An arginine, long and positively charged, projects from a helix of the target, a phage tail assembly chaperone from Aeromonas. The binder set against it is a nanobody. Binding is judged here from predicted structures, so every contact and outcome is computed rather than measured.

Target: MNNIDWSQKITPSMRAAEIAKSVRALRDSKLSESGWLVERHRDELEHLTSTALSAEQYVELQAYRQQLRDWPEQPGWPNIEMPSPPDWLALLLK

Starting nanobody: QVQLQESGGGLVQAGGSLRLSCAASGNIFSIIEMGWYRQAPGKEREFVASIFSAGGILYADSVKGRFTISRDNAKNTVYLQMNSLKPEDTAVYYCAVDVYRGTGDPLLPEYWGQGTQVTVSS

Numbering runs sequentially along each chain, without an antibody scheme. The arginine is target R15, and it initially forms salt bridges with binder E33 (CDR1) and D98 (CDR3). The nanobody's CDR2 lies along the same helix, CDR3 reaches a hydrophobic patch around target W71, and the framework meets the target's N-terminal stretch. Replacements are always in the binder, and each variant is compared with the working design, the best so far.

Q: What is your best estimate: do Y59→L, D98→A and Y100→W strengthen, weaken or preserve binding?

A: They preserve it, by this prediction. In CDR3, A98 gives up the salt bridge to target R15. W100 covers the same target patch as tyrosine (V23, L26, W71, M82), but hydrogen-bonds to the backbone of P78 instead of I80 and M82. Position 59 in CDR2 is marginal either way. That salt bridge appears dispensable, and the starting design stays.

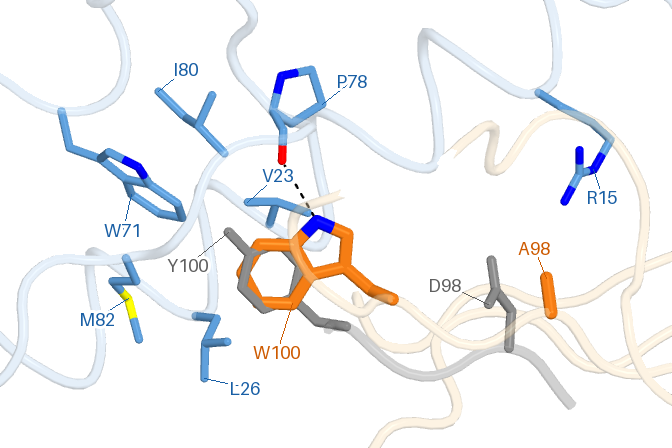
Y100→W and D98→A near target R15, W71 and M82, with old side chains gray, new ones orange and target residues blue. Only one of the repeated predictions is pictured each time, with dashes for its possible hydrogen bonds; some don't hold up in repeat predictions, and the text doesn't count them.

Q: How would binding shift with Y100→M, G102→Y and D105→E, all in CDR3?

A: It is predicted not to shift much. M100 keeps hydrophobic contact with target V23, L26 and M82, but loses W71 and the hydrogen bonds. Y102 trades a backbone bond to target I80 for packing against E81, perhaps compensating. Position 105 stays uninvolved. Nothing is carried forward.

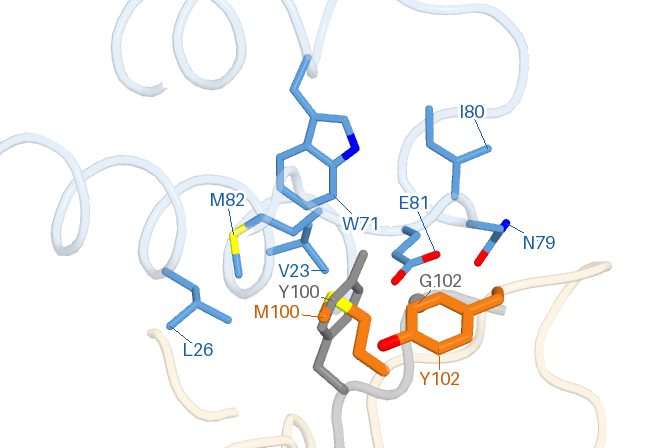
Y100→M and G102→Y near target L26, W71 and E81.

Q: True or false: A54→L with Y100→Q strengthens binding.

A: False; predicted binding gets weaker, and the complex cannot be modelled reliably. A54 in CDR2 had fitted against target K21 and S22. Leucine may crowd that spot, while polar glutamine probably suits the W71 patch poorly.

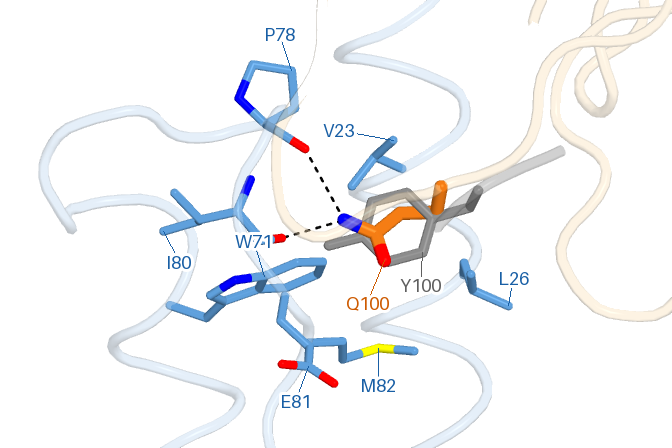
Y100→Q near target V23, L26, W71 and M82.

Q: Does the variant with D98→L and P106→F enhance binding?

A: Yes, it enhances predicted binding. L98 exchanges the salt bridge to target R15 for packing on I19. F106 keeps proline's backbone hydrogen bond to R15 and adds contact with I19, P78 and N79. Covering the hydrophobic I19 from two CDR3 positions plausibly outweighs the lost charge pair, although binder I32 slips off it. Both replacements enter the working design.

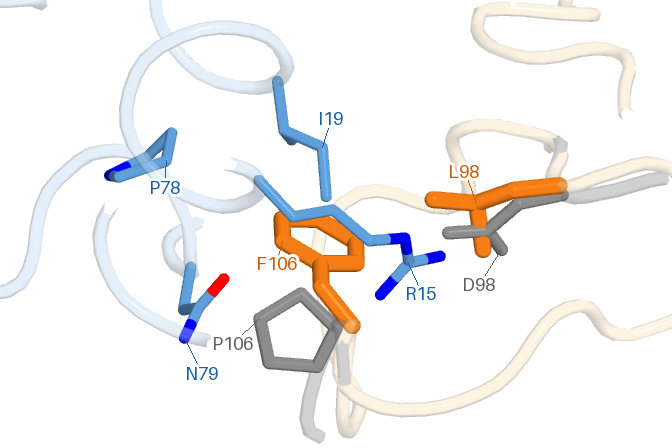
P106→F and D98→L near target R15, I19, P78 and N79.

Q: Tell me whether A54→F with Y100→W leaves binding better or worse.

A: Worse, in the prediction. F54 rests on target A25, abandoning K21 and the backbone hydrogen bond to S22. W100 loses target M82 and the bond to I80. Tryptophan was tolerated in an earlier combination, so suspicion leans toward the bulk at 54.

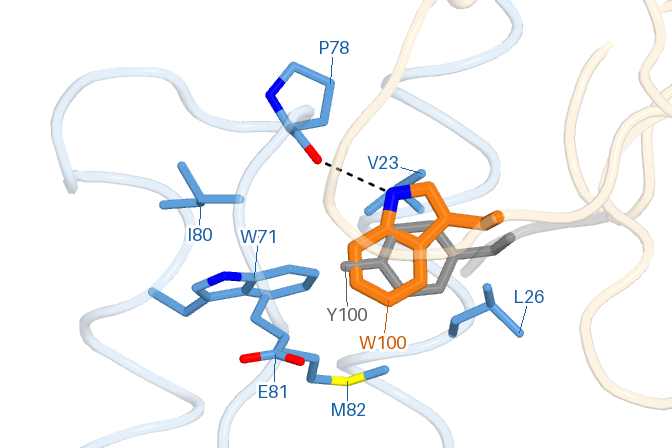
Y100→W near target V23, L26, W71 and M82.

Q: By your estimate, do F52→I and F106→Q strengthen, weaken or preserve binding?

A: They weaken it greatly, by this prediction, leaving no dependable pose. F52 in CDR2 had spread over target R15, E18 and I19, and F106 also covered I19. Removing both rings probably strips away much of the packing on this helix.

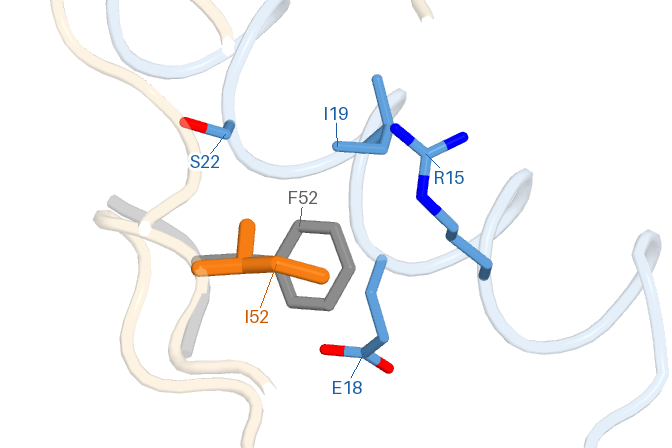
F52→I near target R15, E18 and I19.

Q: How would binding shift if the binder took on F52→P, L58→R and Y100→F?

A: It is predicted to weaken. P52 merely grazes target S22. In CDR2, R58 gains a salt bridge to target E18 and keeps I10, but loses M14 and R15. F100 retains the hydrophobic patch, though it lacks the hydroxyl to bond with target I80. The new charge pair apparently cannot repay these losses.

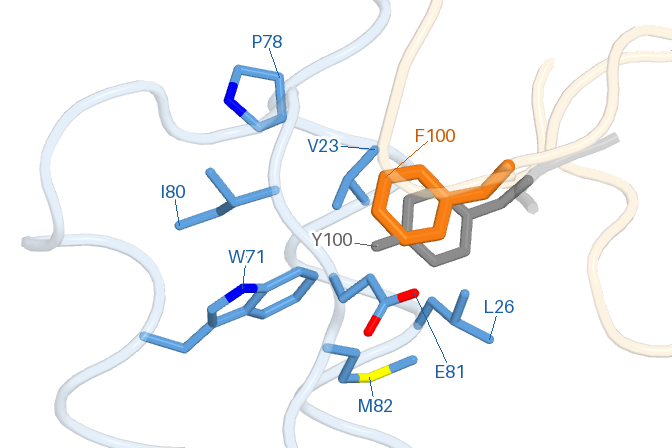
Y100→F near target L26, W71 and I80.

Q: True or false: T103→D with L107→G strengthens binding.

A: False; predicted binding is essentially unchanged. Both lie in CDR3. Position 103 only brushes target N79, before and after. Position 107 bonds to target R15 through its backbone, which glycine can do too. Neither replacement is kept.

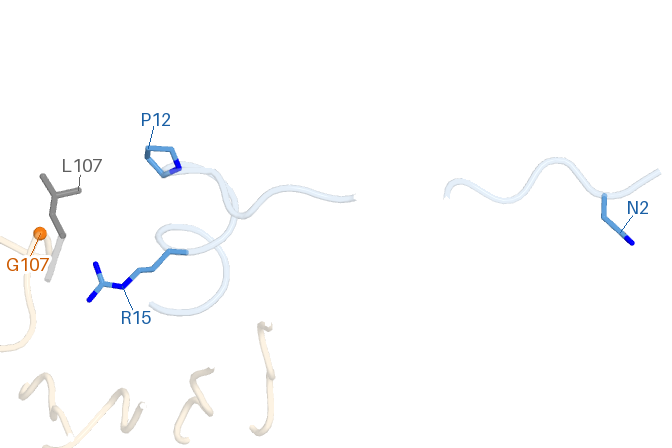
L107→G near target P12 and R15.

Q: Does the variant with E33→Y, F52→E and L58→E enhance binding?

A: No, it sharply reduces predicted binding, and no convincing complex emerges. Y33 cannot form the salt bridge to target R15. The two glutamates replace hydrophobic side chains that lay against target E18, where like charges would probably repel.

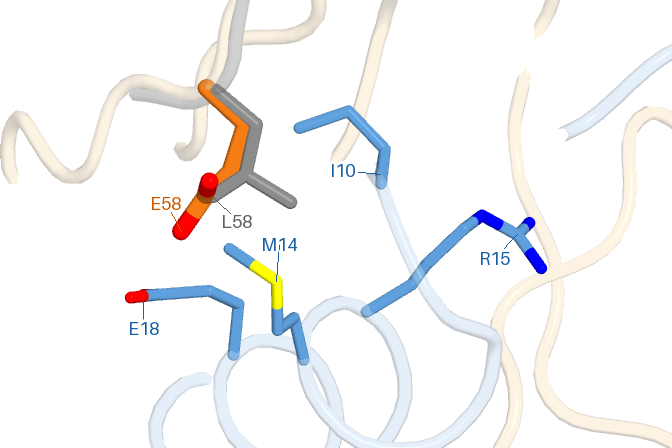
L58→E near target I10, M14, R15 and E18, with the variant laid onto the earlier design's pose.

Q: Tell me whether E33→P, F106→Y and L107→I leave binding better or worse.

A: Far worse, as modelled, with no trustworthy pose. The changes at 106 and 107, which both bonded to target R15 through the backbone, are fairly conservative. Proline at 33 is the likelier cause, since it removes the salt bridge to R15 and may distort the binder's backbone.

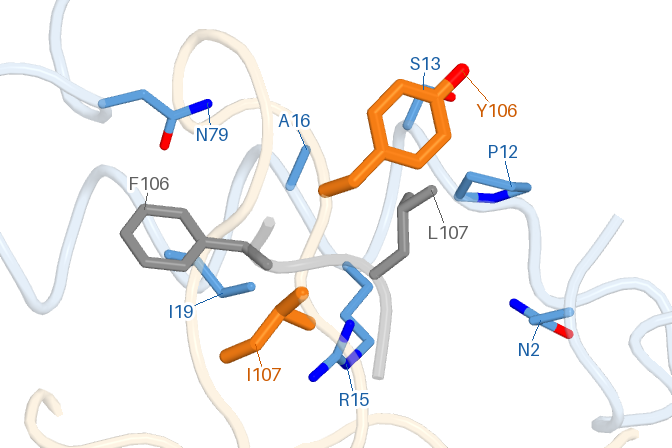
F106→Y and L107→I near target R15, I19 and N79, with the variant laid onto the earlier design's pose.

Q: What is your estimate for I32→T, L98→Q and T103→L: stronger, weaker or preserved binding?

A: Weaker, by this prediction. T32 in CDR1 still touches target S22, and position 103 remains peripheral. Q98 hydrogen-bonds to target R15 but leaves I19, while binder Y100 loses target L26. The polar gain seems worth less than the hydrophobic packing surrendered.

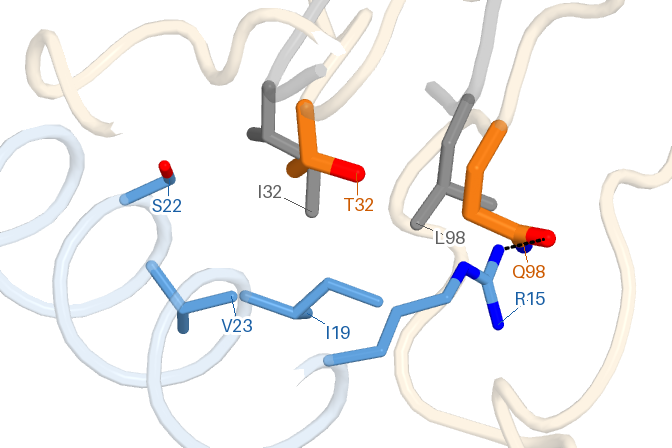
I32→T and L98→Q near target R15, I19 and S22.

Q: How would binding shift with E33→R, S53→T and Y59→F?

A: It is predicted to weaken severely, and the binder finds no reliable placement. R33 would put a positive charge where glutamate paired with target R15, making repulsion a likely explanation. T53 might also disturb the hydrogen bonds from CDR2 to target S22. Y59 had hardly any contact to lose.

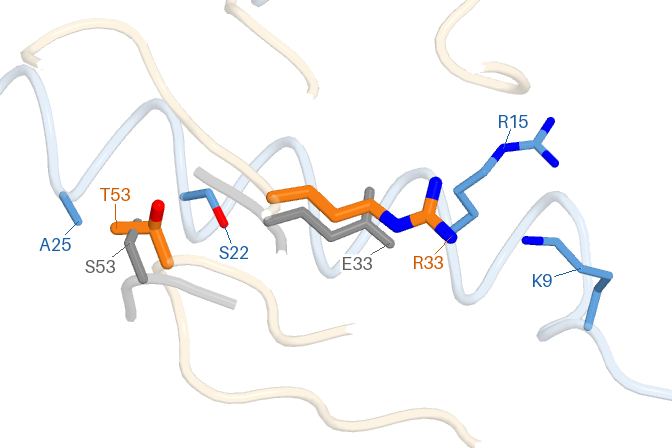
S53→T and E33→R near target R15 and S22.

Q: True or false: A54→T, L58→Y and G104→Y strengthen binding.

A: False; predicted binding gets weaker. T54 still packs on target K21 and S22 but loses the backbone hydrogen bond. Y58 adds a hydrogen bond to target E18, and Y104 in CDR3 a backbone bond to N79. However, binder positions 33, 52 and 58 all stop packing on target R15, which may cost more.

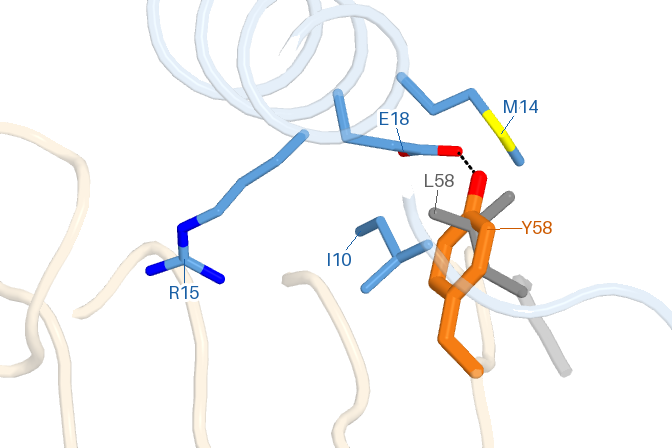
L58→Y near target I10, M14, R15 and E18.

Q: Does the variant with A54→P and L58→F enhance binding?

A: No, it reduces predicted binding. P54 keeps the backbone bond to target S22, but its packing moves from K21 and S22 to A25. F58 holds target I10, M14 and E18, yet positions 33, 52 and 58 again lose their packing on R15. Either replacement could be nudging CDR2 out of place.

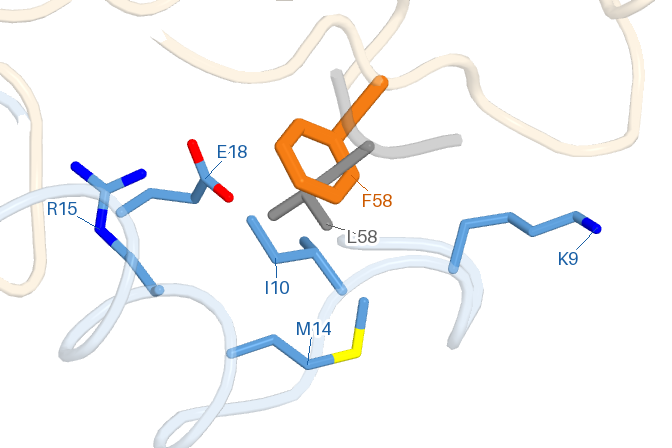
L58→F near target I10, M14, R15 and E18.

Q: Tell me whether T103→I with L107→R leaves binding better or worse.

A: Neither; predicted binding looks about equal. I103 makes no lasting contact, and R107 only skims target R15, losing the backbone bond. These positions seem tolerant in this pose, and the working design stands.

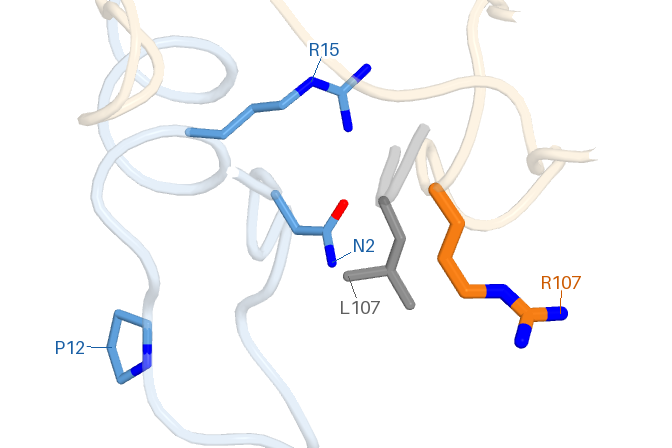
L107→R near target P12 and R15.

Q: By your estimate, do S53→H, A54→N and F106→T strengthen, weaken or preserve binding?

A: They weaken it, by this prediction. H53 loses serine's side-chain bond to target S22 but reaches L26, and N54 adds hydrogen bonds to target E18 and S22. T106, however, loses all of phenylalanine's contacts, including target I19, P78 and N79. The extra polar bonds apparently cannot make up for that.

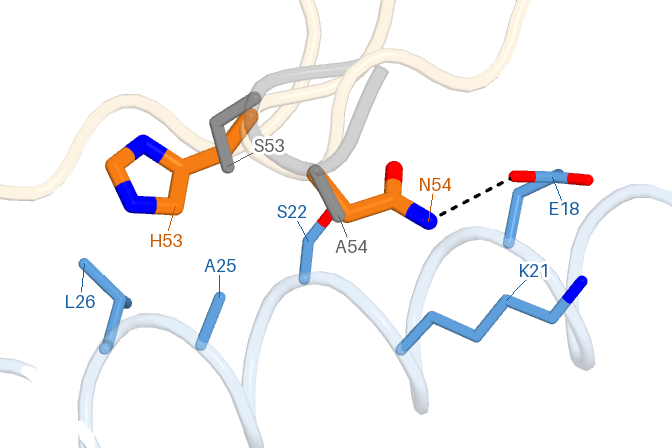
A54→N and S53→H near target E18, S22 and L26.

Q: How would binding shift if the binder took on S53→A, A54→L and L107→I?

A: It is expected to weaken. A53 and L54 lose all the hydrogen bonds these positions made to target S22, and L54 settles on K21 and A25. I107 keeps its backbone bond to target R15, so the loosened hold on S22 is the likelier explanation.

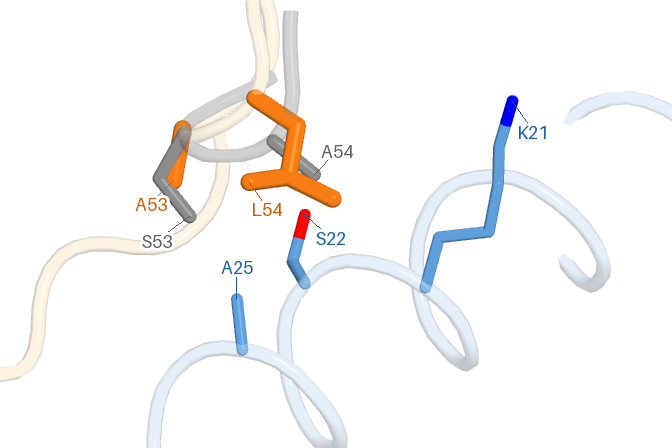
A54→L and S53→A near target K21, S22 and A25.

Q: True or false: F52→V with G104→Y strengthens binding.

A: False; predicted binding gets much weaker, with no credible pose. Valine is probably too short to span target R15, E18 and I19 as phenylalanine did. Y104, near target N79, allowed a pose in an earlier variant, which points toward position 52 without isolating it.

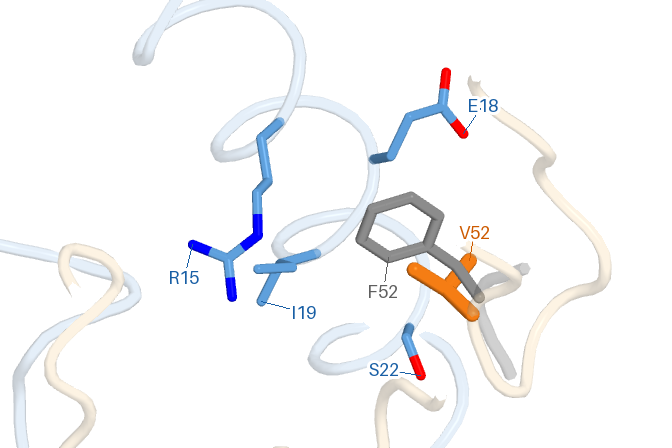
F52→V near target R15, E18 and I19.

Q: Does the variant with S30→Y, G56→S and G102→R enhance binding?

A: Yes, it greatly enhances predicted binding. In CDR1, where S30 made no steady contact, Y30 packs on target L26 and hydrogen-bonds to the backbone of S22. In CDR2, S56 packs against and hydrogen-bonds to target E18, which glycine scarcely reached. R102 gives up a backbone bond to target E81 and lies loosely along E81 to P85.

The pose also shifts, bringing binder F29 onto target L26 and M82 and I32 back onto I19, while L58 leaves M14 and R15. Broader CDR1 packing plausibly helps, though no single replacement can take the credit. All three are kept.

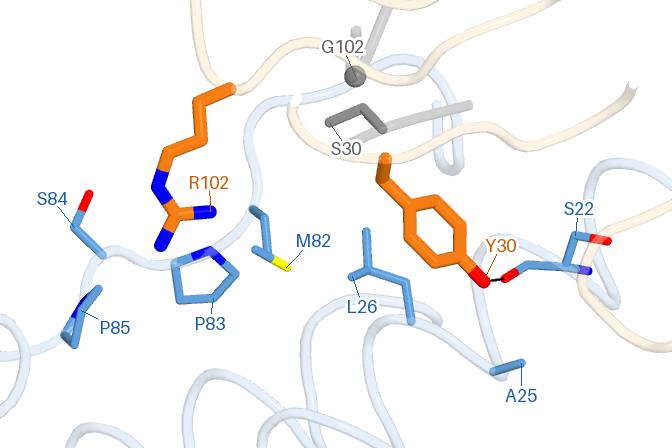
G102→R and S30→Y near target S22, L26 and M82 to P85, with the old binder laid onto the new pose.

That variant is the best overall. It carries S30→Y, G56→S, D98→L, G102→R and P106→F, and has a confidently modelled interface with predicted binding far stronger than at the start.

Final nanobody: QVQLQESGGGLVQAGGSLRLSCAASGNIFYIIEMGWYRQAPGKEREFVASIFSAGSILYADSVKGRFTISRDNAKNTVYLQMNSLKPEDTAVYYCAVLVYRRTGDFLLPEYWGQGTQVTVSS

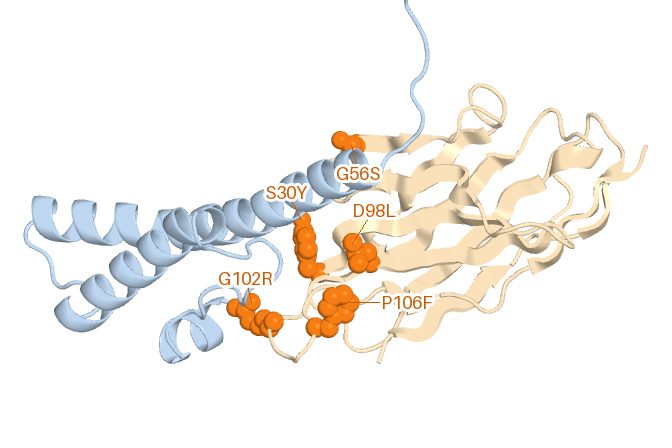
The final complex, with the target pale blue, the binder pale orange and side chains that differ from the start as orange spheres.

The predictions favor hydrophobic cover over two parts of this target, supported by a few polar anchors. Target I19 takes binder I32, L98 and the ring of F52, which also spans R15 and E18. The target patch of L26, W71 and M82 takes the aromatic F29, Y30 and Y100. Target R15 pairs with acidic side chains, E33 and, in the final pose, E110. The small binder residues S53, A54 and S56 supply hydrogen bonds to target S22 and E18, while F47 and L58 cover target I10. F106 arrives with an improvement but has no steady contact in the final pose, so its lasting role is uncertain.

The predictions argue against removing the acid at binder position 33, losing the ring at 52, enlarging 54, or putting charged or aromatic residues at 58. Every variant with such a change fares worse, though always alongside other replacements. Here, added hydrogen bonds and salt bridges seem most useful when the hydrophobic cover stays in place.